Researcher: The target is a glutaredoxin from Pseudomonadota: MPNVVIYATSSCPYCMMAKRLFDGKGVAYQIIDVGNDSQKWADMEAKSGRNTVPQVYIGDQHIGGFDDLSAADKRGEIDPLLQA

The starting binder is a nanobody: QVQLQESGGGLVQAGGSLRLSCTTSGFTSSIIQESWFRQAPGEEREFVGAISRSDDSTDYADSVKGRFTISRDNAKNTFYLQMNSLKTEDTAVYYCAAMEFGDGEYGGVDDFDYWGQGTQVTVSS

Folding the sequences together gives this model.
């Protein structure tokens, strides 16, 4: 099963929603907390091209923020990635 | 017109407990999270904890985890911060806040749409 990574901060409502989506699928994920570490925030920006949270990765694939994740899930695109 | 008002602040001894209330009005279905923040003099506003409107799941800052609990009573349009095992470093003005669903992207505390006026909590040694 590919590694699921969520760049997040503790205050972020969309980050909680992203975690809930994967919890509902029974999928483990890694949280990278970028809220108190400017270098980790900068690393997220450099990797993703975004300066907001959440940023979701499944393996090497950048899914995006919560709207991106939710839309992809509604299209049935997330479950196949989790099984790859 | 969304409004939030905190109550229940005061003076309490270290090791003691205090319960804050945030009474709300005018909430719409677009509100996705209710949260508590705090601010000590000369410091930036700090996240304390949150409760999701969709499923009542909670999350907390590491500094308060295990000591503070958030709950909601929808019949009273009120959510609470139960603070136990208080420490002098918990001294601050406590704010309740709420955020509407937007574009699924969060940049920081400035994305919270609605704020109360704050209530002082002072923890004496």
């Amino acid at each position: 099963m590919p590694n699921v990574v969520i760049y997040a901060t503790s205050s972020c409502p969309y980050c909680m929603m992203a975690k809930r989506l994967f919890d509902g699928k029974g999928v483990a994920y890694q949280i990278i907390d970028v809220g108190n570490d400017s270098q980790k925030w900068a690393d997220m920006e450099a990797k993703s091209g975004r300066n907001t949270v959440p940023q979701v990765y499944i393996g090497d694939q950048h899914i995006g923020g919560f709207d991106d994740l939710s839309a992809a899930d509604k299209r049935g695109e997330i479950d196949p990635l989790l099984q790859a | 017109q969304v409004q939030l008002q905190e109550s229940g602040g005061g003076l309490v001894q270290a090791g003691g407990s205090l319960r804050l209330s945030c009474t709300t009005s005018g909430f719409t279905s677009s509100i996705i999270q209710e949260s508590w923040f705090r601010q000590a003099p000369g410091e930036e506003r700090e996240f304390v904890g949150a409760i999701s409107r969709s499923d009542d799941s909670t999350d907390y800052a590491d500094s308060v985890k295990g000591r503070f609990t958030i709950s909601r009573d929808n019949a009273k349009n009120t959510f609470y911060l139960q603070m136990n095992s208080l420490k002098t470093e918990d001294t601050a003005v406590y704010y309740c806040a709420a955020m509407e669903f937007g574009d699924g992207e969060y940049g920081g505390v400035d994305d919270f749409d609605y704020w109360g006026q704050g209530t002082q909590v002072t923890v004496s040694s």

How does it sit?

Modeller: Every structure and change in binding here is computed, not measured. Numbering is sequential along each chain. The binder's CDR3 lies across the target's S11 to Y14 stretch and reaches target T52, V53 and F66. CDR1 also meets target P13 and Y14, while CDR2 forms salt bridges with the target's helical K19 and R20. We call the best design so far the template.

Researcher: In CDR3, F101 rests against target Y14, M17 and F66, and G104 makes a backbone hydrogen bond with that F66. True or false: F101Y with G104D is predicted to favor binding.

Modeller: False; the pair is predicted to disfavor it. No reliable pose emerges, and neither edit can be blamed alone.

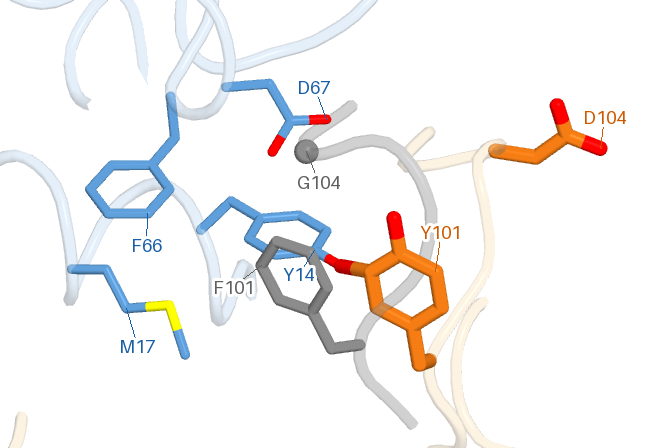
F101Y and G104D near target Y14, M17, F66 and D67, with old side chains gray, new ones orange and target residues blue. Only one of the repeated predictions is pictured each time, with dashes for its possible hydrogen bonds; the discussion ignores those that don't recur across predictions.

Researcher: S52 in CDR2 grazes target M16. Is the S52L candidate a stronger predicted binder than the template?

Modeller: Yes, stronger, and it becomes the template. Leucine settles against target P13, M16 and M17, probably covering this nonpolar patch better than a small, polar serine. Binder I32 gains target M17, while binder F101 loses target M17 and F66.

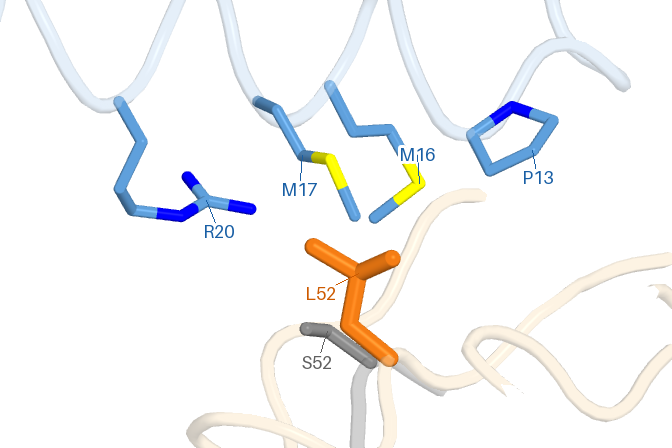
S52L beside target P13, M16, M17 and R20.

Researcher: In CDR3, G102's backbone hydrogen-bonds to target Y14. Binder Y106 lies over target S11 through Y14 and V53, bonding to S11 and the V53 backbone. How does G102Y with Y106I affect the bound state?

Modeller: It is predicted to be destabilised. Both backbone bonds survive, but isoleucine loses target S11, P13 and the packing against V53. Binder E105 gains target Q55 and G65 but nears the like-charged D68. Losing the original tyrosine may matter, though the edits are not separated.

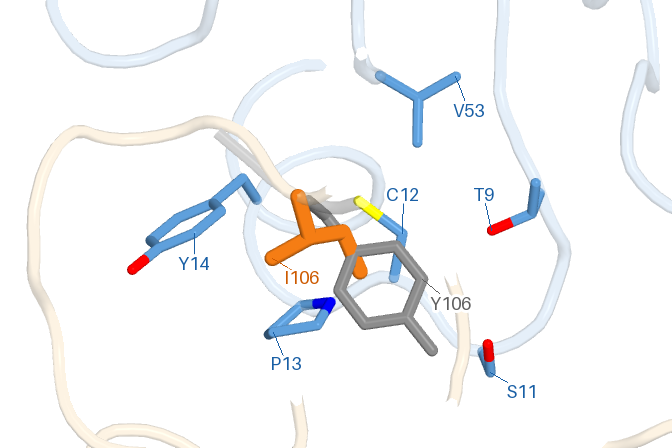
Y106I among target S11, C12, P13, Y14 and V53.

Researcher: I32 in CDR1 contacts target P13, Y14 and M17. Should I32L be avoided?

Modeller: Not necessarily; it is predicted to be neutral, and the template stays. Leucine keeps the same partners, suggesting that either aliphatic shape fits, although some neighbouring contacts lapse.

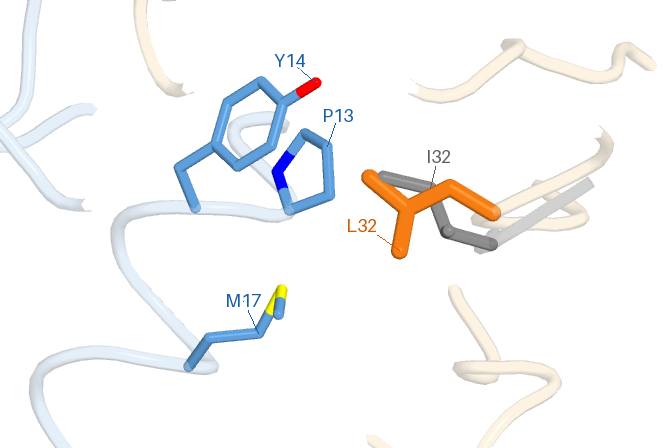
I32L beside target P13, Y14 and M17.

Researcher: G107 in CDR3 just brushes target W41. True or false: G107S is expected to favor binding.

Modeller: True, and it is carried forward. Serine lightly meets target W41, N51 and T52, and binder F101 regains target F66. These small changes do not clearly explain the gain.

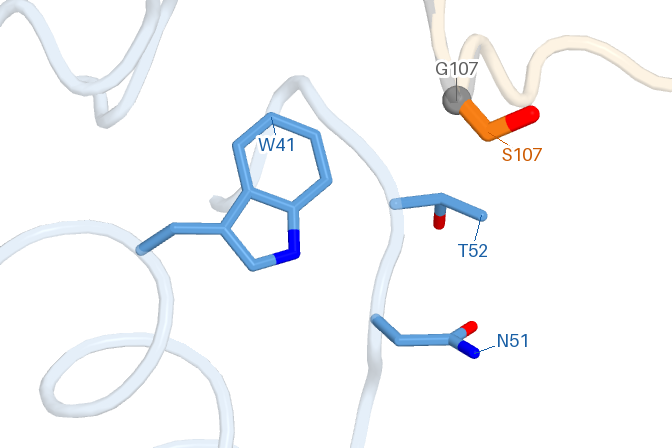
G107S near target W41, N51 and T52.

Researcher: Binder G104 now skims target Y14, V53, P54, F66 and D67. Is the G104R candidate a stronger binder in the predictions?

Modeller: No, it is predicted to be far weaker, with no dependable pose. Arginine may be too bulky where the loop passes so close to the target.

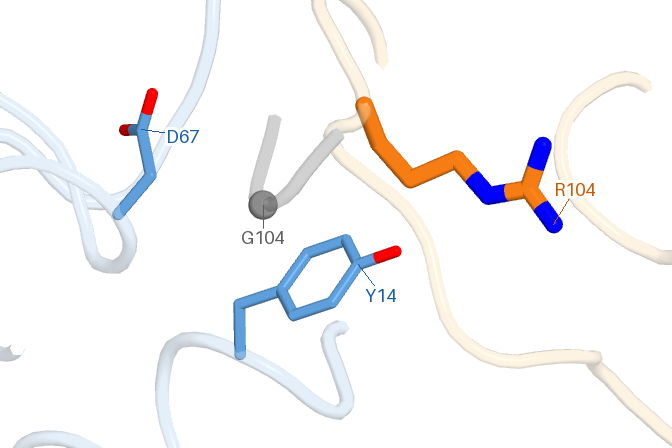
G104R laid onto the template's pose, near target Y14 and D67.

Researcher: E105 in CDR3 leans on target T52. What does E105L do to the bound state?

Modeller: The modelled complex is greatly destabilised. Its placement is too uncertain to read contacts from, so a need for a polar side chain here is only a guess.

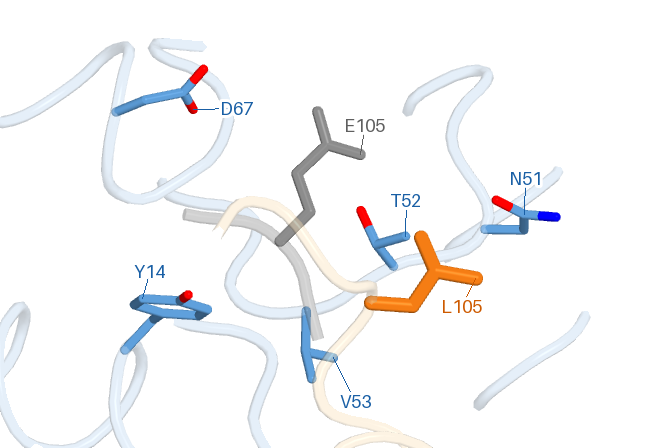
E105L laid onto the template's pose, near target N51, T52 and V53.

Researcher: Back at binder G104, with its light contacts around target Y14 and D67, should G104N be avoided?

Modeller: Yes, predicted binding drops sharply. Asparagine presses against target Y14 and D67, while binder F101 and Y106 both lose Y14, and F101 also loses target F66. Even a modest side chain seems to disturb its neighbours.

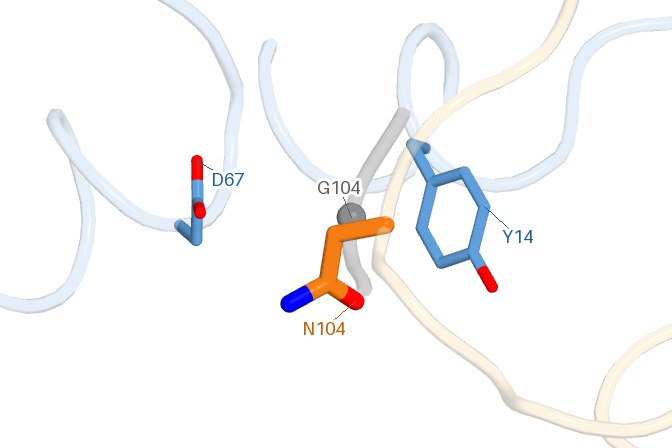
G104N beside target Y14 and D67.

Researcher: In CDR2, T58 grazes target M16, while D59 contacts it and forms a salt bridge with target K19. True or false: T58W with D59T is predicted to favor binding.

Modeller: False; predicted binding is about the same, so neither is kept. Tryptophan hardly reaches target M16, and threonine retains that contact without the salt bridge. The bridge may be dispensable, unless the edits offset each other.

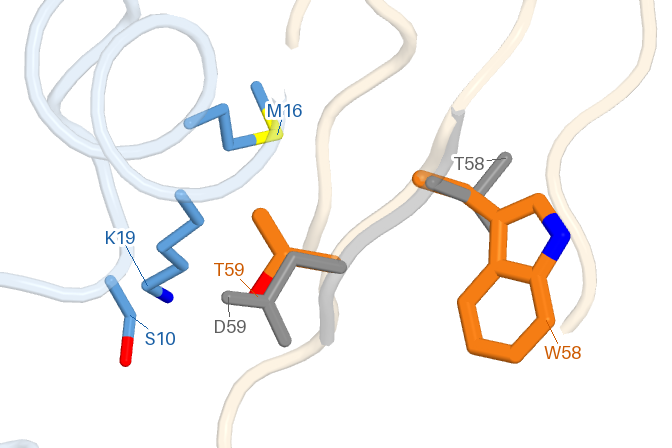
T58W and D59T near target S10, M16 and K19.

Researcher: Binder I32 covers target P13, Y14 and M17, and binder Y106 spans target S11 through Y14 and V53. Does I32G with Y106R give a stronger predicted binder?

Modeller: No, a far weaker one, lacking a trustworthy pose. Removing an aliphatic side chain and swapping a ring for a charge plausibly strips the cover from target P13 and Y14, but each edit's share is unknown.

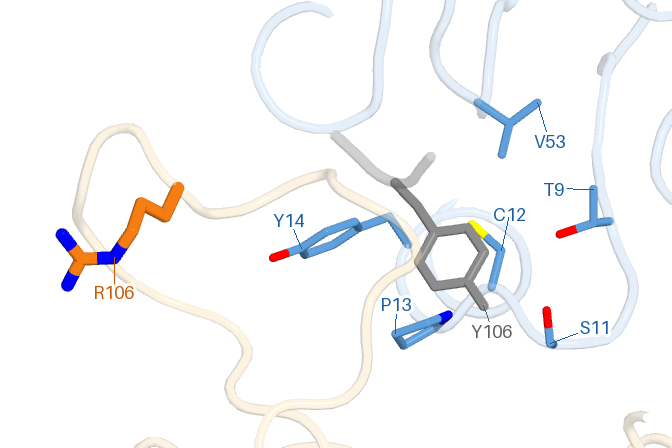
Y106R laid onto the template's pose, among target S11, C12, P13, Y14 and V53.

Researcher: Binder F101 currently touches target Y14 and F66. How would you characterise the impact of F101E?

Modeller: The bound state is predicted to be stabilised, and the edit joins the template. Glutamate only brushes target Y14, and binder Y106 loses its packing there too. The contacts do not explain the improvement.

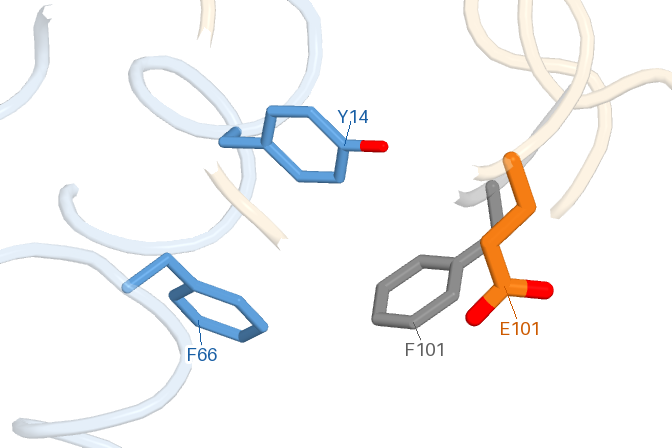
F101E near target Y14 and F66.

Researcher: Binder G102 holds target Y14 through a backbone hydrogen bond. Should G102M be avoided?

Modeller: Yes, computed binding drops. The bond persists, and both methionine and binder E101 now lie against target Y14, but binder M99 loses it. The extra contacts may displace better ones, or the loop may need glycine's flexibility.

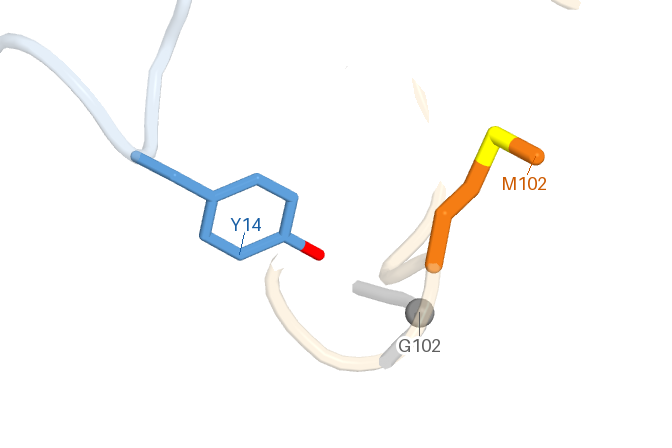
G102M beside target Y14.

Researcher: Q33 in CDR1 touches target P13 and hydrogen-bonds to the target's S11 backbone. Binder D59 meets target S10 and M16 and pairs with K19. True or false: Q33A with D59E is expected to favor binding.

Modeller: True, and both are carried forward. Alanine keeps target P13 without the hydrogen bond, and glutamate keeps target M16 and the salt bridge. Binder F37, S57 and G104 gain target S11, R20 and Y14 respectively, while binder I32 loses target P13. The interface may settle more comfortably, but neither edit earns the credit alone.

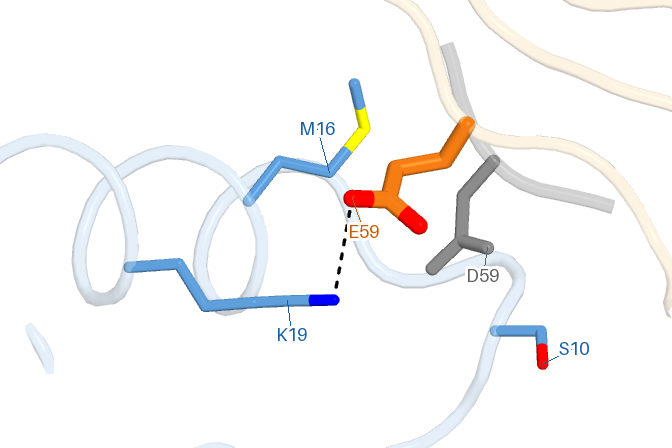
D59E near target S10, M16 and K19.

Researcher: Binder G104's backbone now hydrogen-bonds to target Y14. Is the G104I candidate predicted to bind more strongly?

Modeller: No, far more weakly. Isoleucine contacts target Y14, F66 and D67 but loses that bond. With charged, polar and nonpolar replacements all faring badly, glycine's size or backbone freedom probably matters.

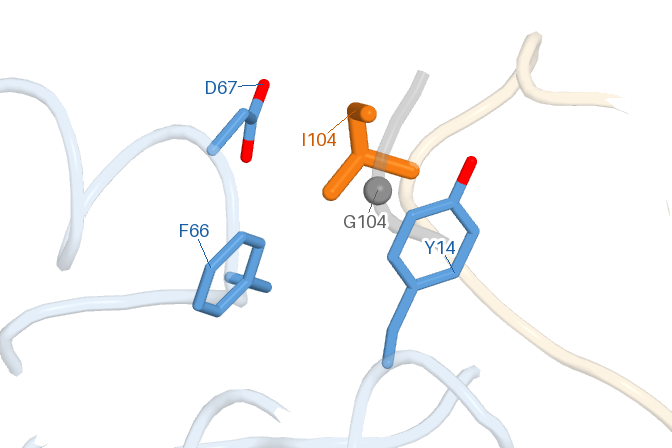
G104I beside target Y14, F66 and D67.

Researcher: Binder Y106 covers target S11, C12, P13 and V53, still hydrogen-bonding to S11 and V53. How does Y106N affect the bound state?

Modeller: It is destabilised in the prediction. Asparagine keeps target C12 and the V53 backbone bond and adds a bond to the target's Y14 backbone, but gives up S11 and P13. Binder E105 gains a salt bridge with target R50. New polar contacts apparently cannot replace the ring's broad coverage.

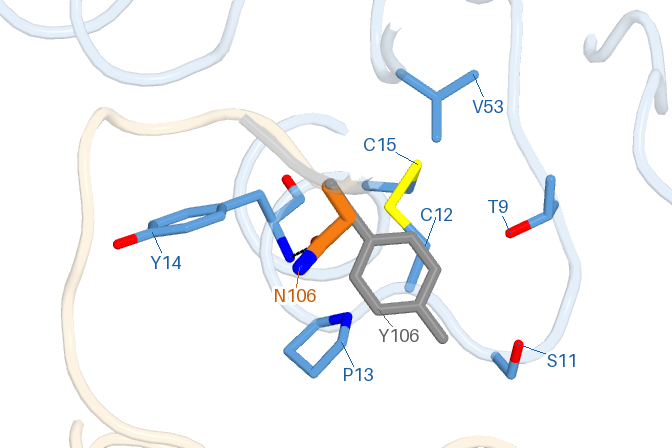
Y106N among target S11, C12, P13, Y14 and V53.

Researcher: F112 in CDR3 rests on target P13. Should F112E be avoided?

Modeller: Yes, predicted binding falls steeply. Glutamate leaves target P13 and merely grazes S11, and the recently gained contacts of binder F37, S57 and G104 disappear. A charge likely suits proline's nonpolar ring much less than an aromatic face does.

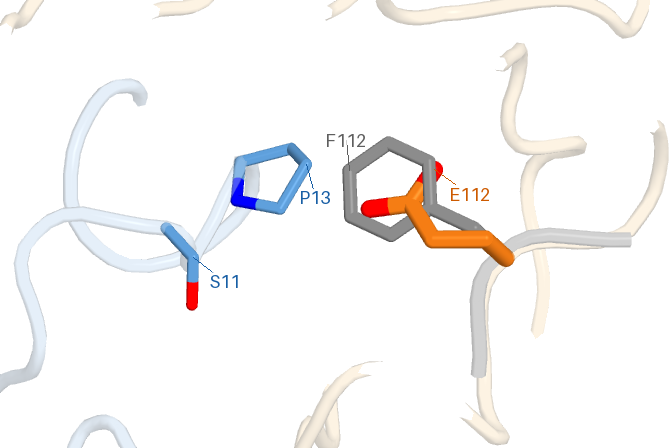
F112E near target S11 and P13.

Researcher: A50 in CDR2 scarcely reaches target M16. True or false: A50V is predicted to favor binding.

Modeller: False; predicted binding is essentially unaffected, and alanine stays. Valine fits against target M16, but binder F37, S57 and G104 lose those same contacts, perhaps cancelling the benefit.

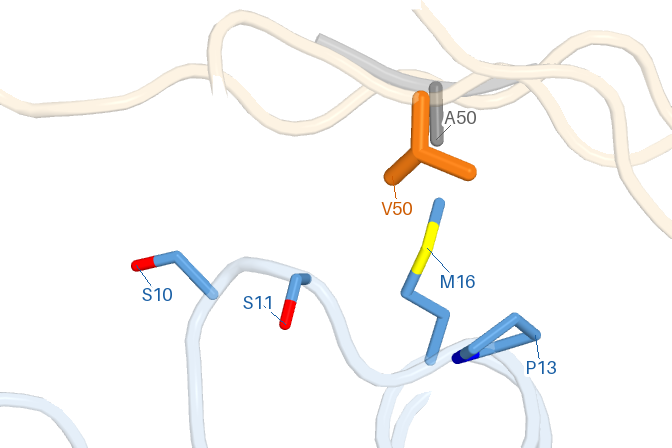
A50V near target S10, S11, P13 and M16.

Researcher: Which candidate is best overall?

Modeller: The one carrying Q33A, S52L, D59E, F101E and G107S, with a confidently modelled interface and far better predicted binding than the start: QVQLQESGGGLVQAGGSLRLSCTTSGFTSSIIAESWFRQAPGEEREFVGAILRSDDSTEYADSVKGRFTISRDNAKNTFYLQMNSLKTEDTAVYYCAAMEEGDGEYSGVDDFDYWGQGTQVTVSS

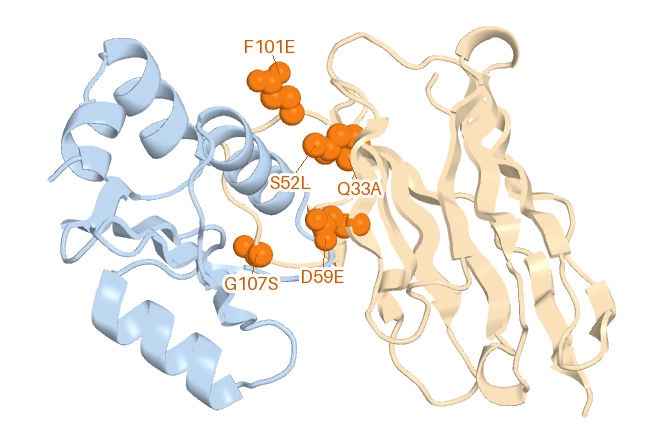
The final complex, with the target pale blue, the binder pale orange and side chains that differ from the start as orange spheres.

Researcher: What does this target want from a binder?

Modeller: The predictions favor nonpolar cover over target P13, Y14, M16 and M17, supplied by binder L52, M99, F112 and isoleucine or leucine at 32. They favor tyrosine at binder 106, spanning target S11 to P13 and pairing with the V53 backbone, and glycines at binder 102 and 104, whose backbones bond to target Y14. Elsewhere on the binder, they prefer glutamate at 101 and 105, serine at 107, and A33 together with E59, which pairs with target K19. They argue against side chains at 104, bulk at 102, leucine at 105, smaller substitutes at 106 and a negative charge at 112.